# Mutations in an antibody Fv against a Gryllotalpicola cysteine methyltransferase

The starting design was an antibody Fv that sat with its heavy-chain loops against an acidic, largely helical face of a cysteine methyltransferase from Gryllotalpicola. All structures and binding effects described here were computed, not measured.

Target: MLPAHGLRAGRRDQLRRHHRQARPVSRAADNDRRGLREYEAAGQFEADAFAEAVLDIVAQIPPGLVMSYGGIAAELGSRASRQVGKVMAHYGSEVPWWRVVHSDGRPADGHEDEALASYRAEGTPLRHSPSGYRIAMRDATWRR

Starting design: VH: QVQLQESGPGLVKPSQTLSLTCSFSGFSASSPRFVVGWIRQPSGKGLEWLANILYEEGNYYNPSLKSRLTISKDTSKNQVSLKITSVTAADTAVYFCARSRLGRFDYWGQGTLVTVSS VL: DIQMTQSTSSLSASVGDRVTITCRASQRIDGYLAWYQQKPGKAVKLLIYYASSLESGVPSRFSGSGSGTDYTLTISSLQQEDFATYFCQQSIKFPPTFGQGTKLEIK

Predicted starting complex, target first:
């Protein structure tokens, strides 16, 4: 879960996995459970390295630009955008978490109002709808 | 080689503002992954997280104290500062600064005692 | 906020003893837990992160275990320098919170 104030917010050492990660309760939860088991089976050292790599990318996203969860995964040679989401849920408070969004332009789930203040302060391109707003992904996506 | 050192006033009177400074070396406030936080320990009690400051995205505060806390940094001096307004005897504690990585505090200063007394 | 509880505030032991210190979270923290060692007048030292991962430079007699809400720090053979106060800390949910500490004293 992403924190309400963006705080959440790694190491490389010999590691061993002893736990499971929290995740959303959507219909995608069954697919996430399979992906989560793969993540957990990879060991703690690899999990910390993946988290550091995700957070290093997010920390470099310029103000006013964004990346999707899938875009970050692709940069890392990974197919598991849900695992990027998990890193953001646990450590997002250490980086500009609002700059990570869904590919359709939706902000991080449950943080839309908090994120909006940051988008306005940074001049992030938005598009509006009767039900809310979305990131104008065509104009806002950071291309490294 | 990473080192942090707190400095503070030692004694502060009730209702005044407590100001603390953390000076650090072995890492830079200019790093995009920079996170430094403040933690305090009242006498005979546990540790209480107060605030974190990141590279450029502003500041994070303990919700129970947020209205009284201000964290700031001086990147050129590798210093972080914390202010606590309207102090009372409950703010008497040892104050630590620490570097954070992946949600844990991997390097700490030795702490500085602040006493709030008339 | 997630409350972290260390049910034992003080524990007496002798050099060479095996010691176990426990920590319980008020809700699942799924291994997002660190252990710290505190000695008077010294910087706090990170020992264990992610429940069981040993921080670099920490002696191998320290180990961590647990899952869900229940976690332990074990010192397999106490040394003189291990007499200190030990704290757990969760990092799964904002704000970060600590246990109240367990003081390990010489018997």

Numbering is sequential along each chain. Heavy-chain R33 formed salt bridges with target E52, D56 and E94, and heavy-chain R104 formed one with D48. The backbone of heavy-chain L102 and G103 hydrogen-bonded to target E94, while light-chain Y32 and I92 rested against target H90. Each step mutated the best design so far, called the template.

## 1. Light-chain Y32N/S52F

Of the template and the Y32N/S52F variant, the better predicted binder was the template. In CDR-L1, Y32 had lain against target H90, whereas S52 in CDR-L2 had no stable contact. The variant could not be placed reliably. Losing the aromatic contact is a plausible cause, but the mutations were not separated.

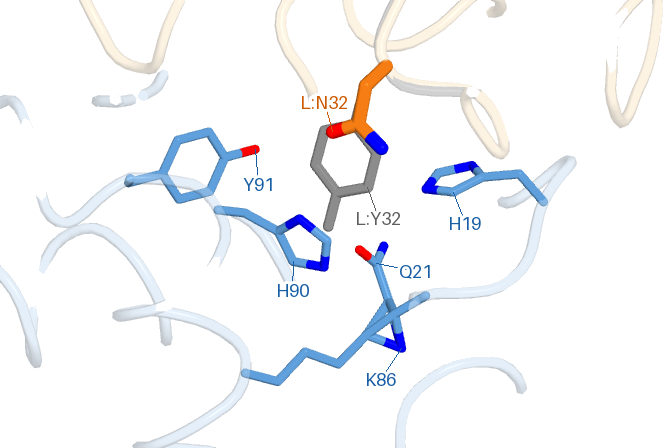
Light-chain Y32N overlaid on the template pose, with the old side chain gray, the new one orange and target residues, including H90 and Y91, blue. The close-ups each come from a single predicted structure, whose polar contacts are dashed; the text goes by what most predictions agree on, which may be fewer bonds.

## 2. Heavy-chain R33Y

With R33Y, predicted affinity worsened. The CDR-H1 arginine had paired with target carboxylates and touched L55 and A59; the variant had no dependable binding mode. A neutral tyrosine probably could not replace that charge pairing.

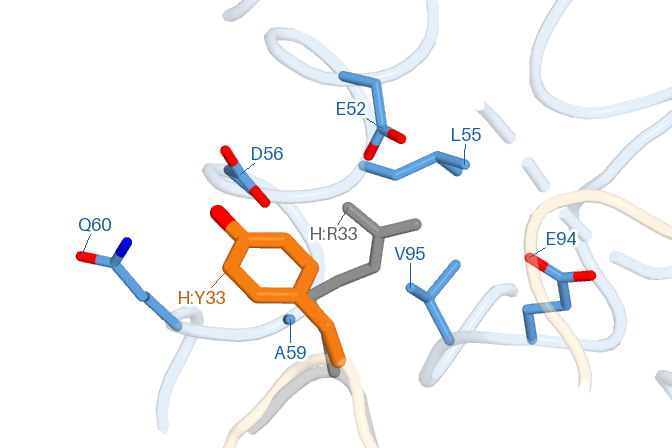
Heavy-chain R33Y overlaid on the template pose near target E52, D56 and E94.

## 3. Heavy-chain R104Q

R104Q amounted to a predicted loss for binding. It removed the CDR-H3 charge that had paired with target D48, and the modelled placement became uncertain. Glutamine is long and polar but neutral, suggesting that the charge itself mattered.

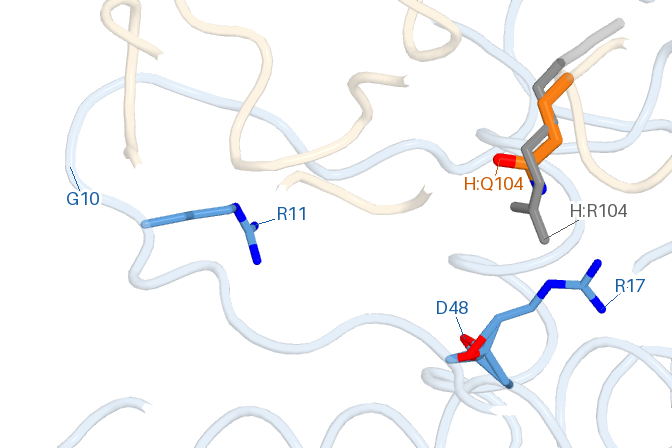
Heavy-chain R104Q with target R11, R17 and D48.

## 4. Light-chain I92D

The complex bearing I92D was predicted to be far tighter, and this variant became the template. The CDR-L3 isoleucine had packed against target H90, while aspartate only grazed it in a shifted pose. A carboxylate can suit a neighboring histidine, but so light a contact did not explain the size of the gain.

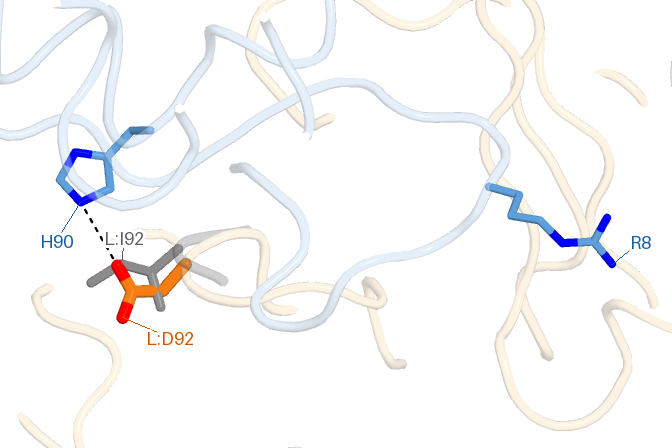
Light-chain I92D with target R8 and H90.

## 5. Heavy-chain Y60H/light-chain Y49T

Between the template and the Y60H/Y49T variant, the prediction favored the variant, which was carried forward. In CDR-H2, Y60 had touched target P3 and S93. As the Fv repositioned, histidine met L2 and S93 and hydrogen-bonded to the S93 backbone. Light-chain framework position 49 only brushed target D48 before and after. Neither mutation could be credited from this step alone.

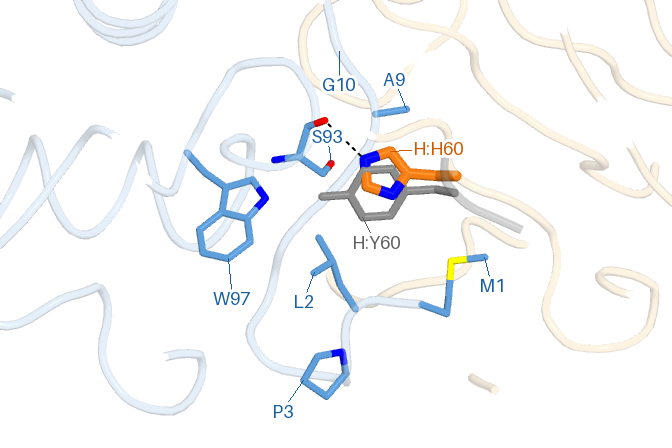
Heavy-chain Y60H with target L2, P3 and S93.

## 6. Heavy-chain H60Y

With the reversion H60Y, computed affinity was maintained, and the template kept histidine. The pose moved, and tyrosine retained contact with target S93 but lost L2 and the backbone hydrogen bond. That bond therefore seemed dispensable here.

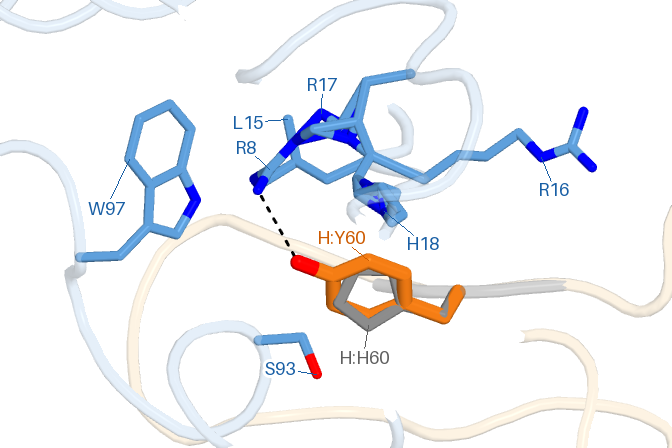
Heavy-chain H60Y near target S93 and W97, with the template overlaid on the variant's pose.

## 7. Heavy-chain E56V/S100T

E56V/S100T was a predicted gain for binding, and both mutations were kept. In CDR-H2, E56 had touched target P96 and formed a salt bridge with R99. Valine gave up the bridge and, in an adjusted pose, lay against P96 and W98. Position 100 in CDR-H3 stayed at the fringe of target E94. A nonpolar side chain plausibly suited the proline and tryptophan rings, although its contribution was not isolated.

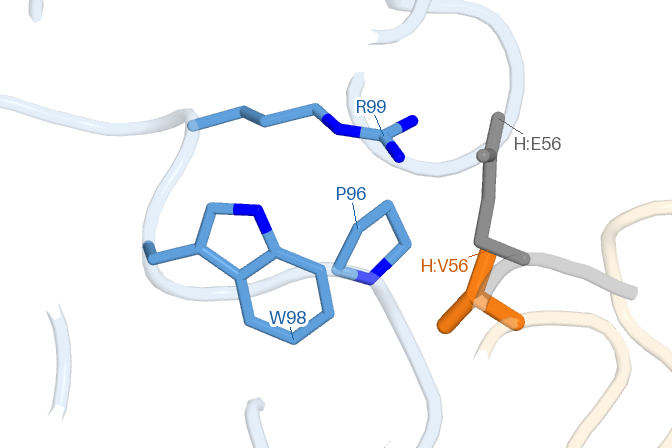
Heavy-chain E56V with target P96, W98 and R99.

## 8. Heavy-chain H60Y

On this template, the complex bearing H60Y was expected to be about as tight, so histidine stayed. Both residues touched target P3 and S93. With the Fv reseated, tyrosine added R8 and hydrogen-bonded to W97 instead of the S93 backbone, apparently an even exchange.

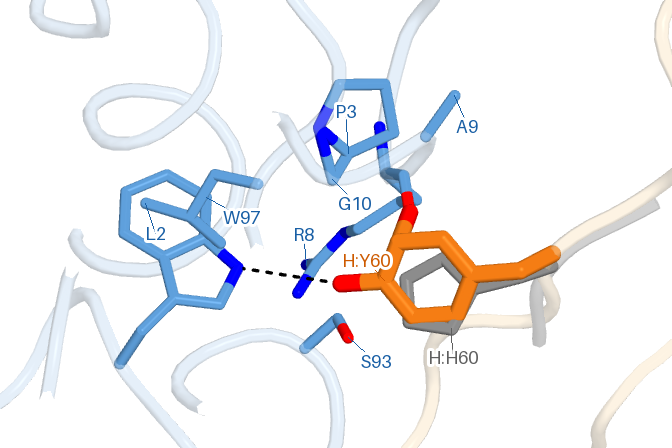
Heavy-chain H60Y with target P3, R8, S93 and W97.

## 9. Heavy-chain H60F

Of the H60F variant and the template, the template was the better modelled binder. The pose changed, and phenylalanine kept only the packing against target S93, losing P3 and the hydrogen bond. Unlike histidine and tyrosine, its ring has no polar group, which may explain the difference.

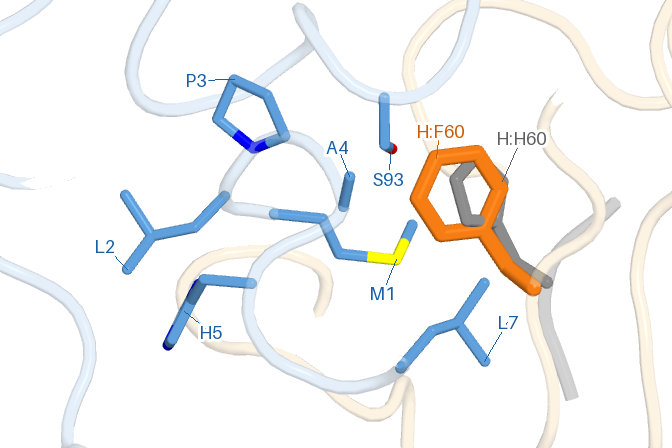
Heavy-chain H60F with target L2, P3 and S93.

## 10. Heavy-chain R33K/L54Y

Predicted affinity fell sharply with R33K/L54Y. Lysine preserved the salt bridges to target E52 and D56 but lost L55. In CDR-H2, position 54 moved from target E94 and V95 to S93 and E94. In the altered pose, heavy-chain H60 lost its packing and hydrogen bond with S93, while heavy-chain R101 gained packing against E52. The bulkier tyrosine may have displaced its loop, but the lysine could also have contributed.

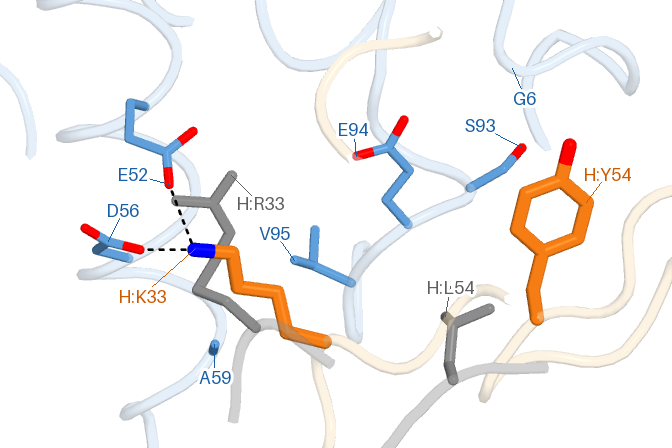
Heavy-chain R33K/L54Y with target E52, D56, S93, E94 and V95.

## 11. Light-chain T49Y

T49Y made no appreciable difference to predicted binding, and threonine was retained. It had no stable contact in this template, whereas tyrosine reached target D48 and hydrogen-bonded to the Q44 backbone. The pose shifted, and the backbone of light-chain L54 also bonded to Q44. These added contacts brought no evident benefit. Since each mutation from step 5 had now been reverted without cost, albeit on different templates, the source of that gain remained unclear.

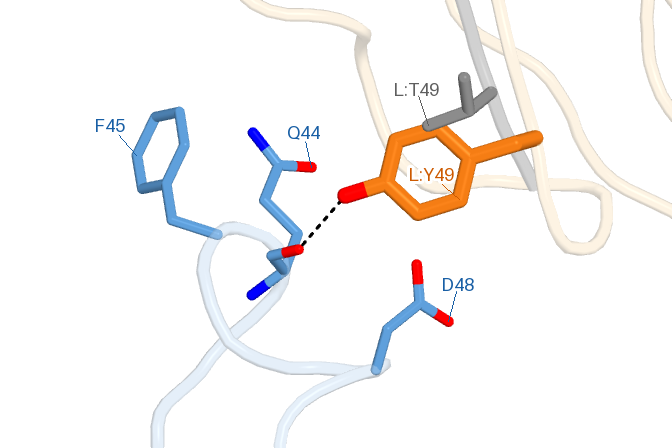
Light-chain T49Y with target Q44, F45 and D48.

## 12. Heavy-chain H60Y/T100V

The complex bearing H60Y/T100V was computed to be tighter, and the variant became the template. Tyrosine kept target P3 and S93 and moved the hydrogen bond to W97. Valine, like threonine, scarcely reached target E94, and heavy-chain R101 lost a salt bridge to E52 as the pose changed. Because H60Y alone had been neutral on the same template, the gain pointed to T100V, at least alongside Y60. The contacts did not explain it; an effect on the shape of CDR-H3 is one possibility.

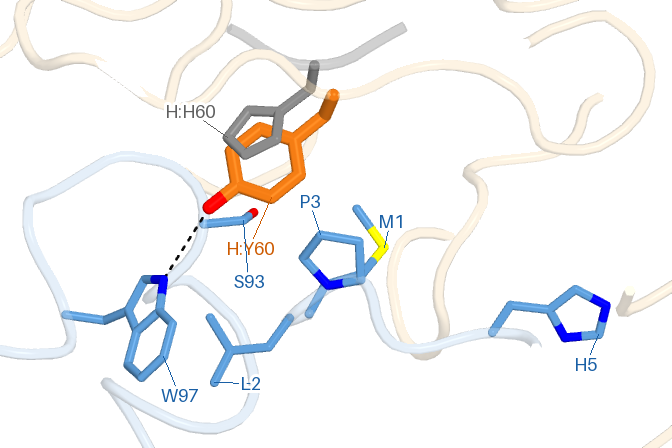
Heavy-chain H60Y with target M1, P3, S93 and W97.

## 13. Heavy-chain L54F

Compared with the L54F variant, the template was by far the better predicted binder. Leucine had packed against target E94, but phenylalanine only skimmed S93 and E94 in a displaced pose. Together with step 10, this suggested that an aromatic ring fitted poorly here.

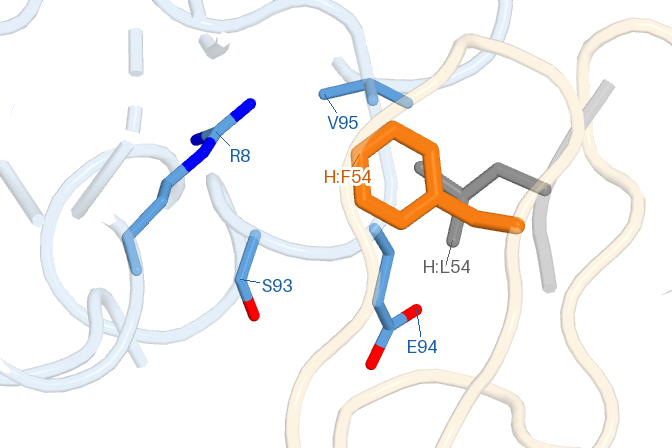
Heavy-chain L54F with target S93, E94 and V95.

## 14. Heavy-chain Y60W

Modelled affinity held steady with Y60W, and tyrosine stayed. In a shifted pose, tryptophan kept target P3 and S93, added L2, and hydrogen-bonded to the S93 backbone in place of W97. The position appeared to accept rings of different sizes, provided they carried a polar group.

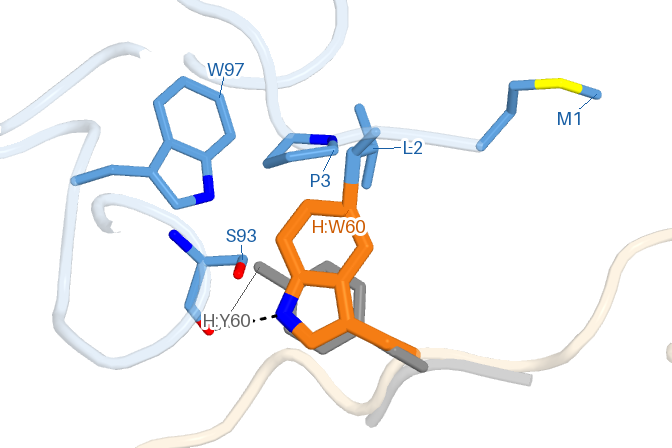
Heavy-chain Y60W with target L2, P3, S93 and W97.

## 15. Heavy-chain R33F/light-chain D92L

R33F/D92L was a large predicted loss for binding. In the template, heavy-chain R33 formed salt bridges with target E52 and D56, and light-chain D92 had come to hydrogen-bond with H90. Neither nonpolar replacement could make such bonds, and no reliable pose emerged. Steps 2 and 4 suggested that both mutations could have contributed.

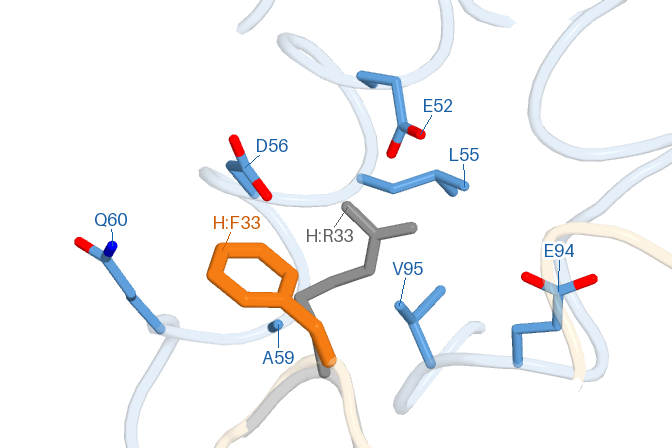
Heavy-chain R33F overlaid on the template pose near target E52, L55, D56 and A59.

## The best design and the target's preferences

The best design came from step 12 and carried heavy-chain E56V/S100V and light-chain Y49T/I92D. It was predicted to bind far better than the start, and its interface was modelled with confidence.

Final design: VH: QVQLQESGPGLVKPSQTLSLTCSFSGFSASSPRFVVGWIRQPSGKGLEWLANILYVEGNYYNPSLKSRLTISKDTSKNQVSLKITSVTAADTAVYFCARVRLGRFDYWGQGTLVTVSS VL: DIQMTQSTSSLSASVGDRVTITCRASQRIDGYLAWYQQKPGKAVKLLITYASSLESGVPSRFSGSGSGTDYTLTISSLQQEDFATYFCQQSDKFPPTFGQGTKLEIK

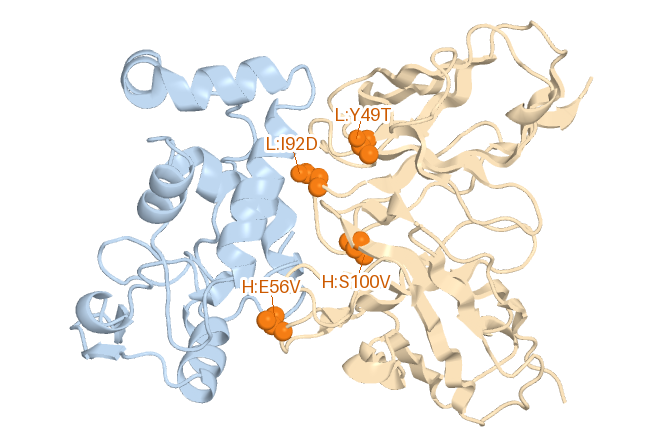
The final complex, with the target pale blue, the binder pale orange and side chains that differ from the start as orange spheres.

The predictions favored arginines at heavy-chain 33 and 104, facing target E52, D56 and D48. Target E94 was held by the backbone of heavy-chain L102 and G103 and flanked by the aliphatic heavy-chain V35 and L54. Target H90 was best served by tyrosine at light-chain 32 and aspartate at 92, both of which hydrogen-bonded to it in the final model.

On the heavy chain, the predictions also favored a ring capable of hydrogen bonding at 60, valine at 100 and, less certainly, valine at 56 against target P96 and W98. Light-chain 49 accepted threonine or tyrosine. The changes to avoid were neutralizing either arginine, placing an aromatic ring at heavy-chain 54 or phenylalanine at 60, and returning a hydrophobic side chain to light-chain 92.